Researcher: The target is methylated-DNA--protein-cysteine methyltransferase from Bacillota, possibly one domain of it: MEKIFNETYLTEIGKIAIYATESKIVKIEYVDNVVNTNNGSKLTDKAAFEINDFVHGKIKSFSVPYEAKGTDFQKKVWNALLQIPYGKTKTYSQIASEIGSPKGARAVGNACNQNPLPIIIPCHRAIHKDGSLGGYASGVDKKKYLLLIEGNKLSAGTCFCD

The starting design is a 70-residue minibinder: MKFSRSFKKLFVEEVYKELGGKVDYEKAQKKIEEILDDPDVKSYGDALKKIEKLKEKFEKEIEEKERKNQ

A model of the two together, with the target as the first chain:
Amino acid sequence: MEKIFNETYLTEIGKIAIYATESKIVKIEYVDNVVNTNNGSKLTDKAAFEINDFVHGKIKSFSVPYEAKGTDFQKKVWNALLQIPYGKTKTYSQIASEIGSPKGARAVGNACNQNPLPIIIPCHRAIHKDGSLGGYASGVDKKKYLLLIEGNKLSAGTCFCD
Amino acid sequence: MKFSRSFKKLFVEEVYKELGGKVDYEKAQKKIEEILDDPDVKSYGDALKKIEKLKEKFEKEIEEKERKNQ
Repeated sequence: MEKIFNETYLTEIGKIAIYATESKIVKIEYVDNVVNTNNGSKLTDKAAFEINDFVHGKIKSFSVPYEAKGTDFQKKVWNALLQIPYGKTKTYSQIASEIGSPKGARAVGNACNQNPLPIIIPCHRAIHKDGSLGGYASGVDKKKYLLLIEGNKLSAGTCFCD
Repeated sequence: MKFSRSFKKLFVEEVYKELGGKVDYEKAQKKIEEILDDPDVKSYGDALKKIEKLKEKFEKEIEEKERKNQ
């Protein structure tokens, strides 16, 4: 049985709990309060610092080791999310087609909602065909914020899109 | 453990907010940064413990000021 470390953190994207084994980050969740658990680790601390650097635009990808446990279908979806470049989005239907389940857009959305590692696995980059955002862990406003940061909209009016 | 300037600002603003803005902002900033810059702070959890003790000290100072204003 593997020990799980966890701590809660204040970050620019909000208050989060991070869970890790000795070797891998395994869960991230938004929480209402930062409370010392006395059960953190160097790895959970590093993940929090990388998340904060990511929100500040200092990094666009993560170096911390992580593992998202789930069904084979869920893992296909999460791997497809990881291929969406920073600053880009895909629709749930596009992801469904790419993983070989072209009629499975609803199932893709459900897998996104079950993402154990939001931010690191970029489920915020999956949206509806009509451009609406769909769901996100802890609400749509954090999804909007992450998309805004990635879309280079932090200053007035100018967009240098790819 | 080394906290970035943005992390230090987050801590200062959160503590100031939790105390209802009833402490001297510059004093709170200085004390919080002293904790976060301390090389003996080995983890985020260590920082949180020290920040909680600092908040308790500020809460007592606020209560004392409010008592004197009665």

Modeller: All structures and binding outcomes here are computed predictions, with nothing measured in an assay.

Researcher: Can F11Y+Y44Q be regarded as beneficial for engaging the target?

Modeller: No, it is predicted to be highly detrimental. In the starting binder, Phe11 on helix 1 grazes target Leu10. Binder Tyr44 on helix 3 rests against target Tyr9, hydrogen-bonds to target Leu10's backbone, and uses its own backbone to bond to target Asp45. The mutant has no reliable placement, and neither substitution can be blamed individually.

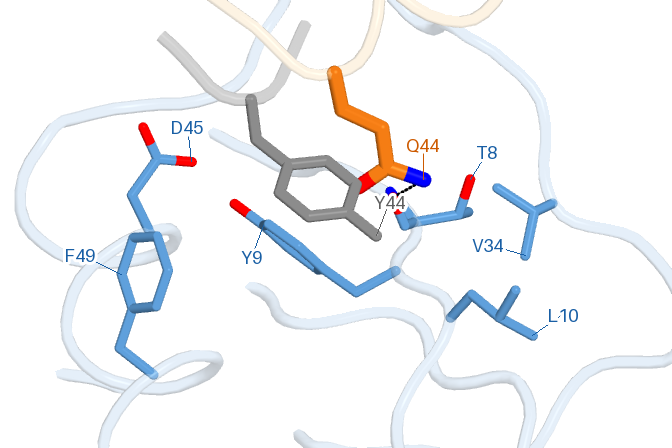
Y44Q near target Tyr9, Leu10 and Asp45, with the old side chain gray, the new one orange and target residues blue. Here and below, any dashes link polar atoms that lie close in one sampled model; the text goes by what most predictions agree on, which may be fewer bonds.

Researcher: Does E52F make the binder stick better?

Modeller: Yes, predicted binding improves. Binder Glu52 on helix 3 has no lasting contact, whereas phenylalanine lies against Val35 and Asn36 in a target loop, plausibly burying some nonpolar surface. This mutant becomes the baseline.

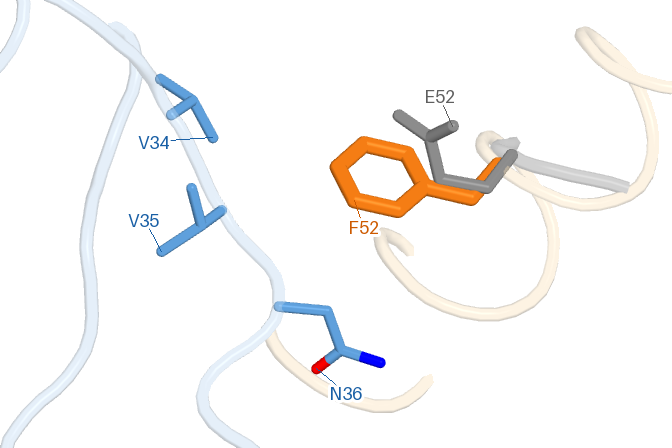
E52F beside target Val34, Val35 and Asn36.

Researcher: Does S4P leave the target bound more firmly?

Modeller: Yes, more firmly in the prediction. Ser4, in the binder's opening loop, only brushes target Asn52. Proline instead sits against target Phe49, a suitable partner for its nonpolar ring, and may also stiffen the loop. S4P joins the baseline.

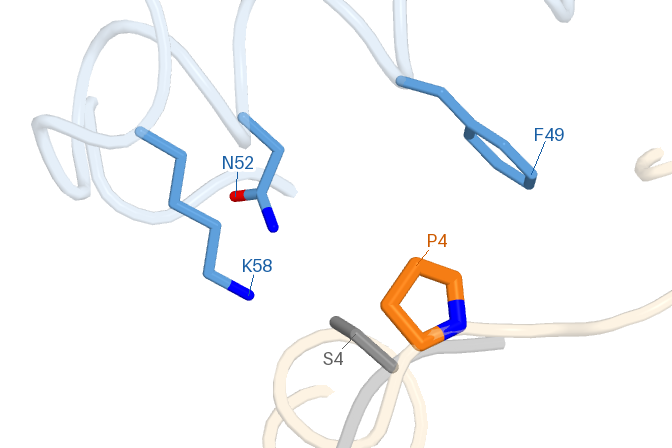
S4P with target Phe49, Asn52 and Lys58.

Researcher: If we make Y44F, do we lose affinity?

Modeller: Yes, predicted affinity falls sharply. Binder Phe44 keeps the contacts with target Tyr9 and Asp45 but lacks the hydroxyl that bonds to target Leu10's backbone. Binder Ser6 also stops packing against target His56. The hydroxyl appears to be an important anchor.

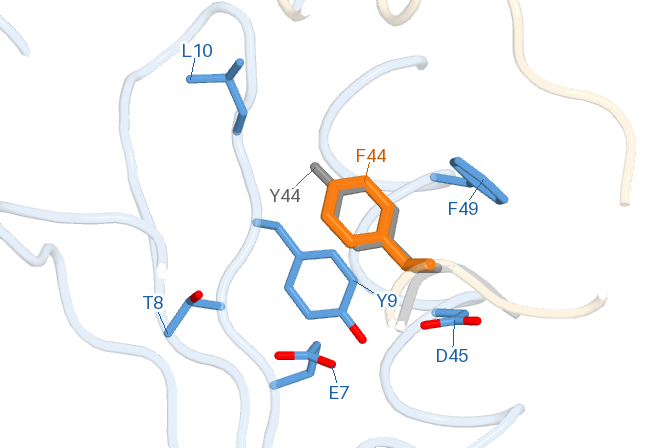
Y44F near target Tyr9, Leu10 and Asp45.

Researcher: Can I order F52E without worrying about losing binding?

Modeller: Yes, predicted binding holds steady. Restoring the binder's glutamate gives up the packing on target Val35 and Asn36 at no clear cost. The contacts don't explain this, and it casts doubt on how much the ring contributes once Pro4 is present. The baseline keeps Phe52.

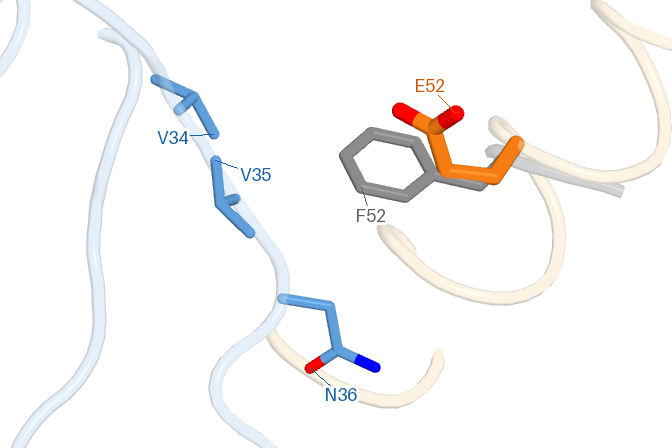
F52E beside target Val34, Val35 and Asn36.

Researcher: Is E14R+L48A beneficial?

Modeller: No, it is modelled as very detrimental. Binder Glu14 on helix 1 touches target Leu10 and forms a salt bridge with target Lys15, while binder Leu48 on helix 3 contacts target Glu7, Val34 and Asn36. The mutant finds no dependable pose. Arginine could repel the lysine and alanine could leave a gap, but their effects aren't separated.

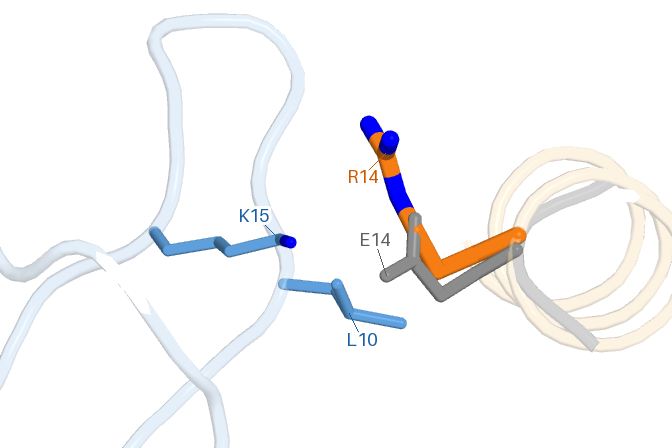
E14R near target Leu10 and Lys15, with the mutant laid onto the baseline's pose.

Researcher: Would L10W help the binder stick?

Modeller: No, predicted binding is far worse. Binder Leu10 on helix 1 nestles against target Leu10, Thr11 and Glu12. With tryptophan there is no convincing placement, perhaps because its large, rigid ring doesn't fit.

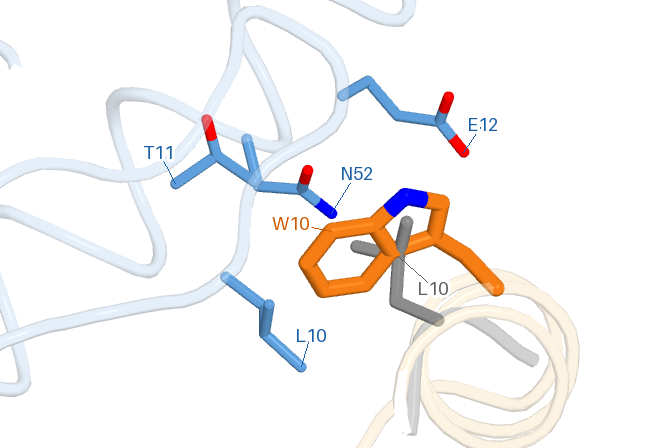
L10W near target Leu10, Thr11 and Glu12, with the mutant overlaid on the baseline's pose.

Researcher: Is the target held more firmly with F52Y?

Modeller: No, less firmly in the model. Binder Tyr52 fails to maintain phenylalanine's contacts with target Val35 and Asn36. Glutamate loses them too without a penalty, so that alone doesn't explain the drop.

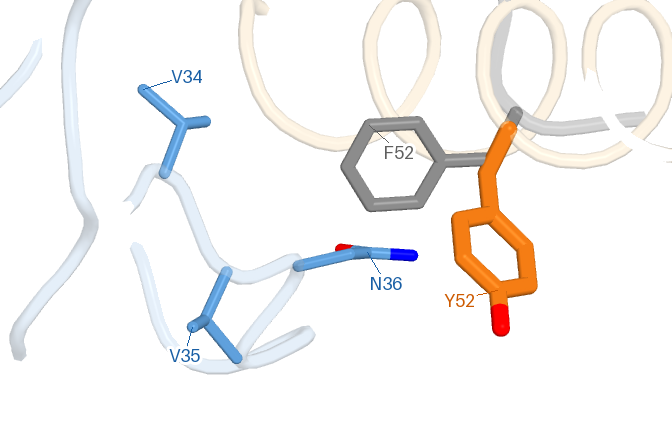
F52Y beside target Val34, Val35 and Asn36.

Researcher: Does Y44H cost us affinity?

Modeller: Yes, computed affinity drops steeply. Binder His44 retains the contacts with target Tyr9 and Asp45 and adds one with target Glu7, but the bond to target Leu10's backbone disappears. Histidine can hydrogen-bond, yet probably lacks tyrosine's reach.

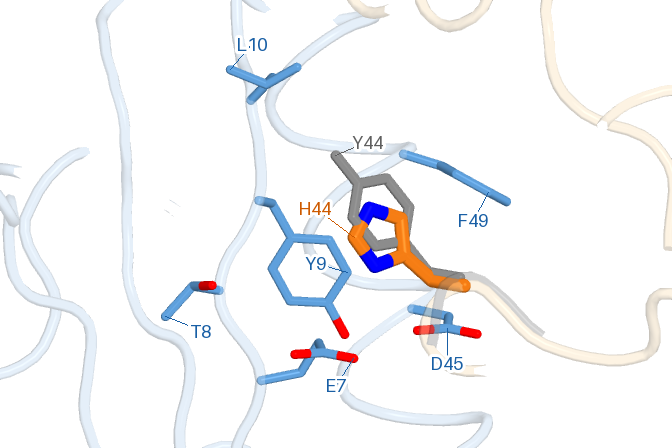
Y44H near target Glu7, Tyr9, Leu10 and Asp45.

Researcher: Is M1L+G45N safe to order?

Modeller: No, binding is predicted to drop heavily. At the binder's tip, Met1 touches target Asp45 and Phe49, while leucine keeps only Phe49. On helix 3, Gly45 skims target Glu7 and Asn36, while asparagine hydrogen-bonds to target Asn38. Binder Tyr44 gains contact with target Glu7, and binder Pro4 leaves target Phe49. The binder may be shifting, though either substitution could be responsible.

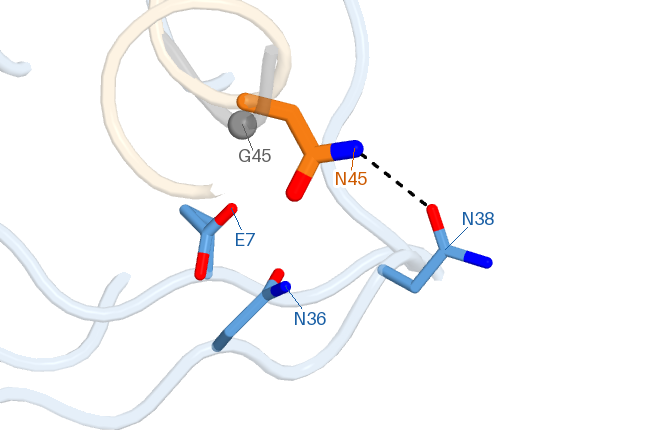
G45N with target Glu7, Asn36 and Asn38.

Researcher: Can L48Y be counted as beneficial?

Modeller: No, the prediction is strongly unfavorable. Binder Tyr48 keeps leucine's contacts with target Val34 and Asn36 but loses target Glu7. Binder Phe7 gains contact with target Ala48, while binder Phe52 comes off target Val35 and Asn36. The bulky ring may prevent helix 3 from settling against that loop.

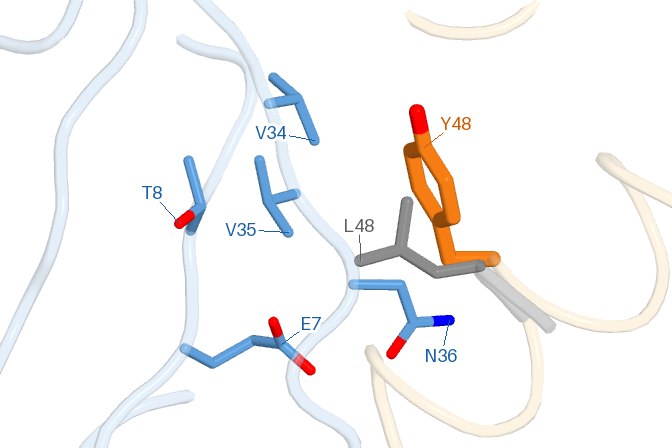
L48Y near target Glu7, Val34, Val35 and Asn36.

Researcher: Does F7Y+L48Y make it stick better?

Modeller: No, modelled binding is much worse. On helix 1, binder Tyr7 keeps phenylalanine's packing on target Phe49 and Asn52, and adds packing and a hydrogen bond to the backbone at target Leu10. Binder Tyr48 again loses target Glu7, and binder Phe52 again detaches. L48Y alone is very damaging, so this says little about F7Y.

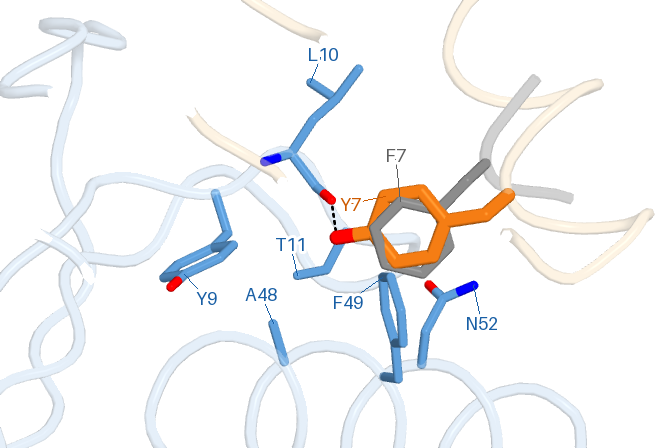
F7Y near target Leu10, Phe49 and Asn52.

Researcher: Does E13Q+Y44F give a firmer hold?

Modeller: No, the predicted hold is far weaker. Binder position 13 on helix 1 makes no persistent contact as glutamate or glutamine. Binder Phe44 still meets target Tyr9 and Asp45 but misses target Leu10's backbone. Y44F alone is enough to account for a large drop.

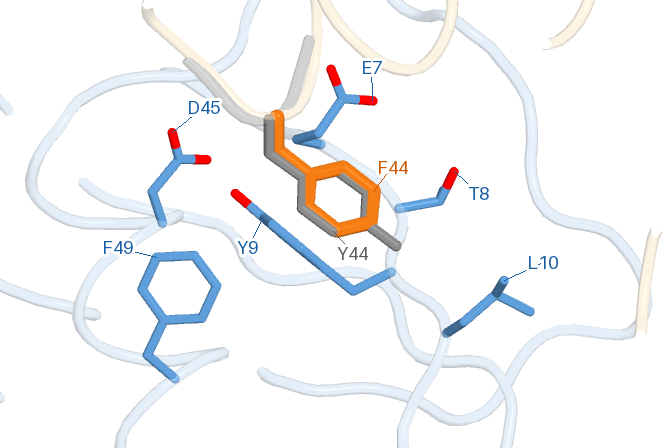
Y44F with target Tyr9, Leu10 and Asp45.

Researcher: If we make F7N, does affinity fall?

Modeller: No, predicted affinity is kept. Binder Asn7 trades the ring's packing on target Phe49 and Asn52 for a hydrogen bond to that Asn52. The binder's Gly45 backbone gains a bond to target Asn36, while its Ser6 loses contact with target Asn52 and His56. These changes may cancel, and the ring seems dispensable. The baseline is unchanged.

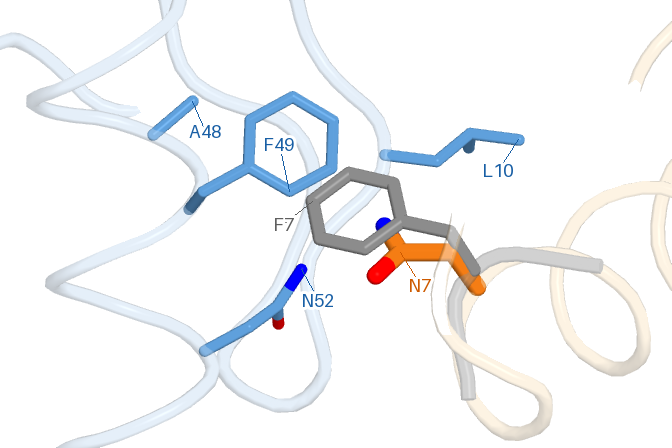
F7N near target Ala48, Phe49 and Asn52.

Researcher: Can I order F7M+L48K without risking binding?

Modeller: Yes, binding is predicted to improve. Binder Met7 preserves the packing on target Phe49 and Asn52. Binder Lys48 gives up leucine's contact with target Asn36 but still lies along target Glu7 and Val34. It adds a salt bridge to that Glu7 and hydrogen bonds to the target's Thr8 and Thr37 side chains and Thr8 and Val35 backbones. Binder Ser43 also gains a bond to target Asn38.

A slender chain ending in a positive charge plausibly suits this oxygen-rich site, though neither substitution is tested alone. Both enter the baseline.

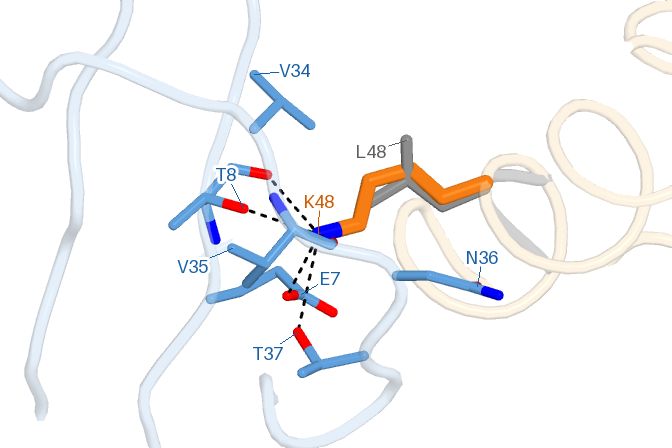
L48K among target Glu7, Thr8, Val34, Val35 and Thr37.

Researcher: Is F52Y beneficial on this baseline?

Modeller: No, it is predicted to be inconsequential. Binder Tyr52 keeps contact with target Asn36 but loses Val35, and binder Lys48 loses its bond to target Thr37. The earlier penalty doesn't recur, so the effect seems to depend on the surrounding residues. Phe52 stays.

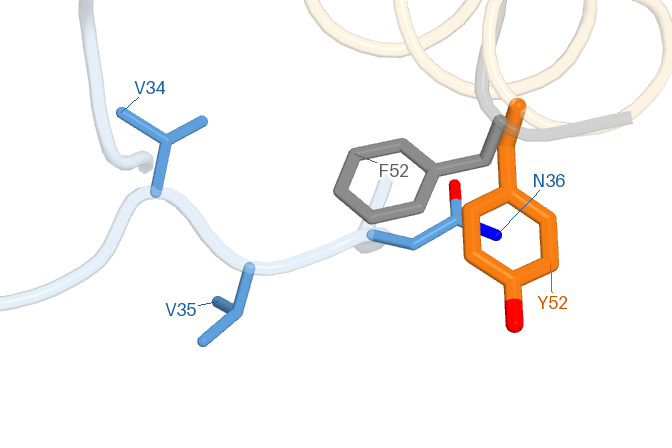
F52Y next to target Val34, Val35 and Asn36.

Researcher: Does G45L improve binding?

Modeller: No, predicted binding is far poorer. Binder Gly45 now lightly touches target Glu7, Thr37 and Asn38, and the leucine mutant has no trustworthy pose. There may be little room for a side chain here, which would also fit the result for M1L+G45N.

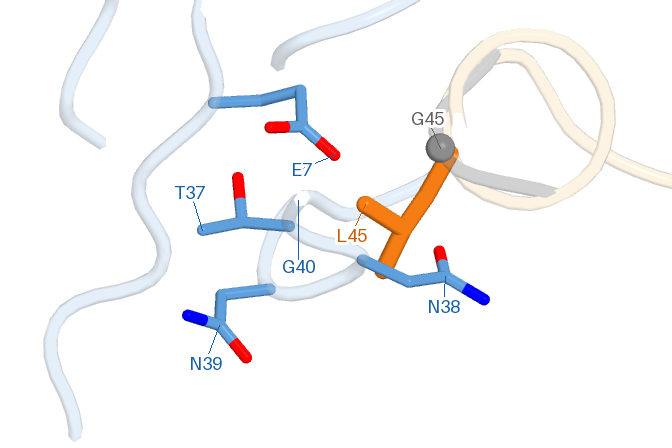
G45L near target Glu7, Thr37 and Asn38, with the mutant superimposed on the baseline's pose.

Researcher: Does K49N leave the target more firmly bound?

Modeller: No, about as firmly in the prediction. Binder Lys49 on helix 3 only grazes target Asn36 in this baseline, and asparagine brushes target Asn36, Thr37 and Asn38. Such light contacts probably contribute little. Lys49 stays.

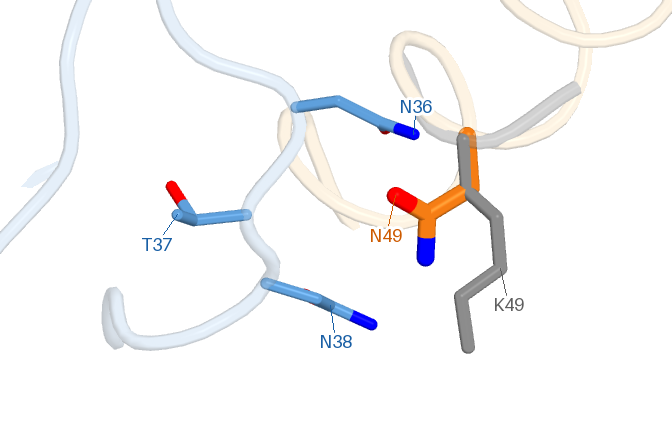
K49N beside target Asn36, Thr37 and Asn38.

Researcher: Do we lose affinity with S43R?

Modeller: No, computed affinity is maintained. In the binder loop before helix 3, arginine swaps serine's hydrogen bond to target Asn38 for packing on target Ser41 and Lys42. Binder Asp46 picks up a bond to that Asn38, perhaps compensating. Ser43 stays.

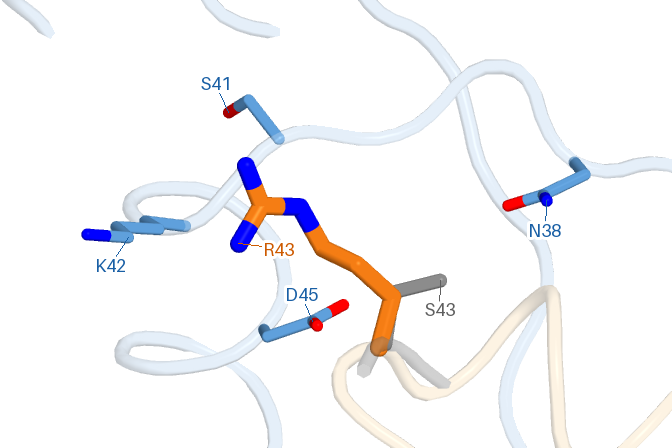
S43R near target Asn38, Ser41 and Lys42.

Researcher: Which design is best overall?

Modeller: The one carrying S4P+F7M+L48K+E52F, which is predicted to bind far better than the start, with a confidently modelled interface: MKFPRSMKKLFVEEVYKELGGKVDYEKAQKKIEEILDDPDVKSYGDAKKKIFKLKEKFEKEIEEKERKNQ

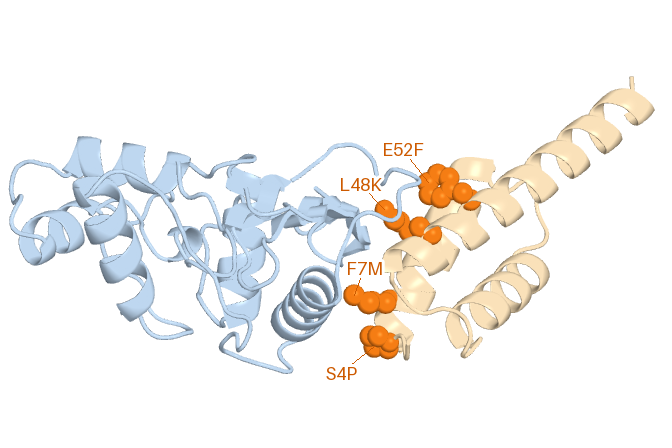
The final complex, with the target pale blue, the binder pale orange and side chains that differ from the start as orange spheres.

Researcher: What does this target want from a binder?

Modeller: The predictions favor tyrosine at binder position 44, with its ring against target Tyr9 and its hydroxyl reaching target Leu10's backbone. Beside it, they favor glycine at 45. At binder position 48, the best design has a lysine that pairs with target Glu7 and bonds to nearby oxygens, although its benefit is only seen together with Met7.

Around target Phe49, they favor nonpolar cover from binder Met1, Phe3, Pro4 and Met7, with the clearest evidence for proline. Binder Leu10 fits against target residues 10 to 12, and binder Glu14 complements target Lys15, though that charge pair is never tested alone. Binder positions 7, 43 and 49 tolerate the polar replacements tried, and phenylalanine at 52 offers a benefit that seems to depend on context.

The predictions argue against replacing binder Tyr44, even with phenylalanine or histidine, and against adding bulk such as tryptophan at 10, leucine at 45 or tyrosine at 48.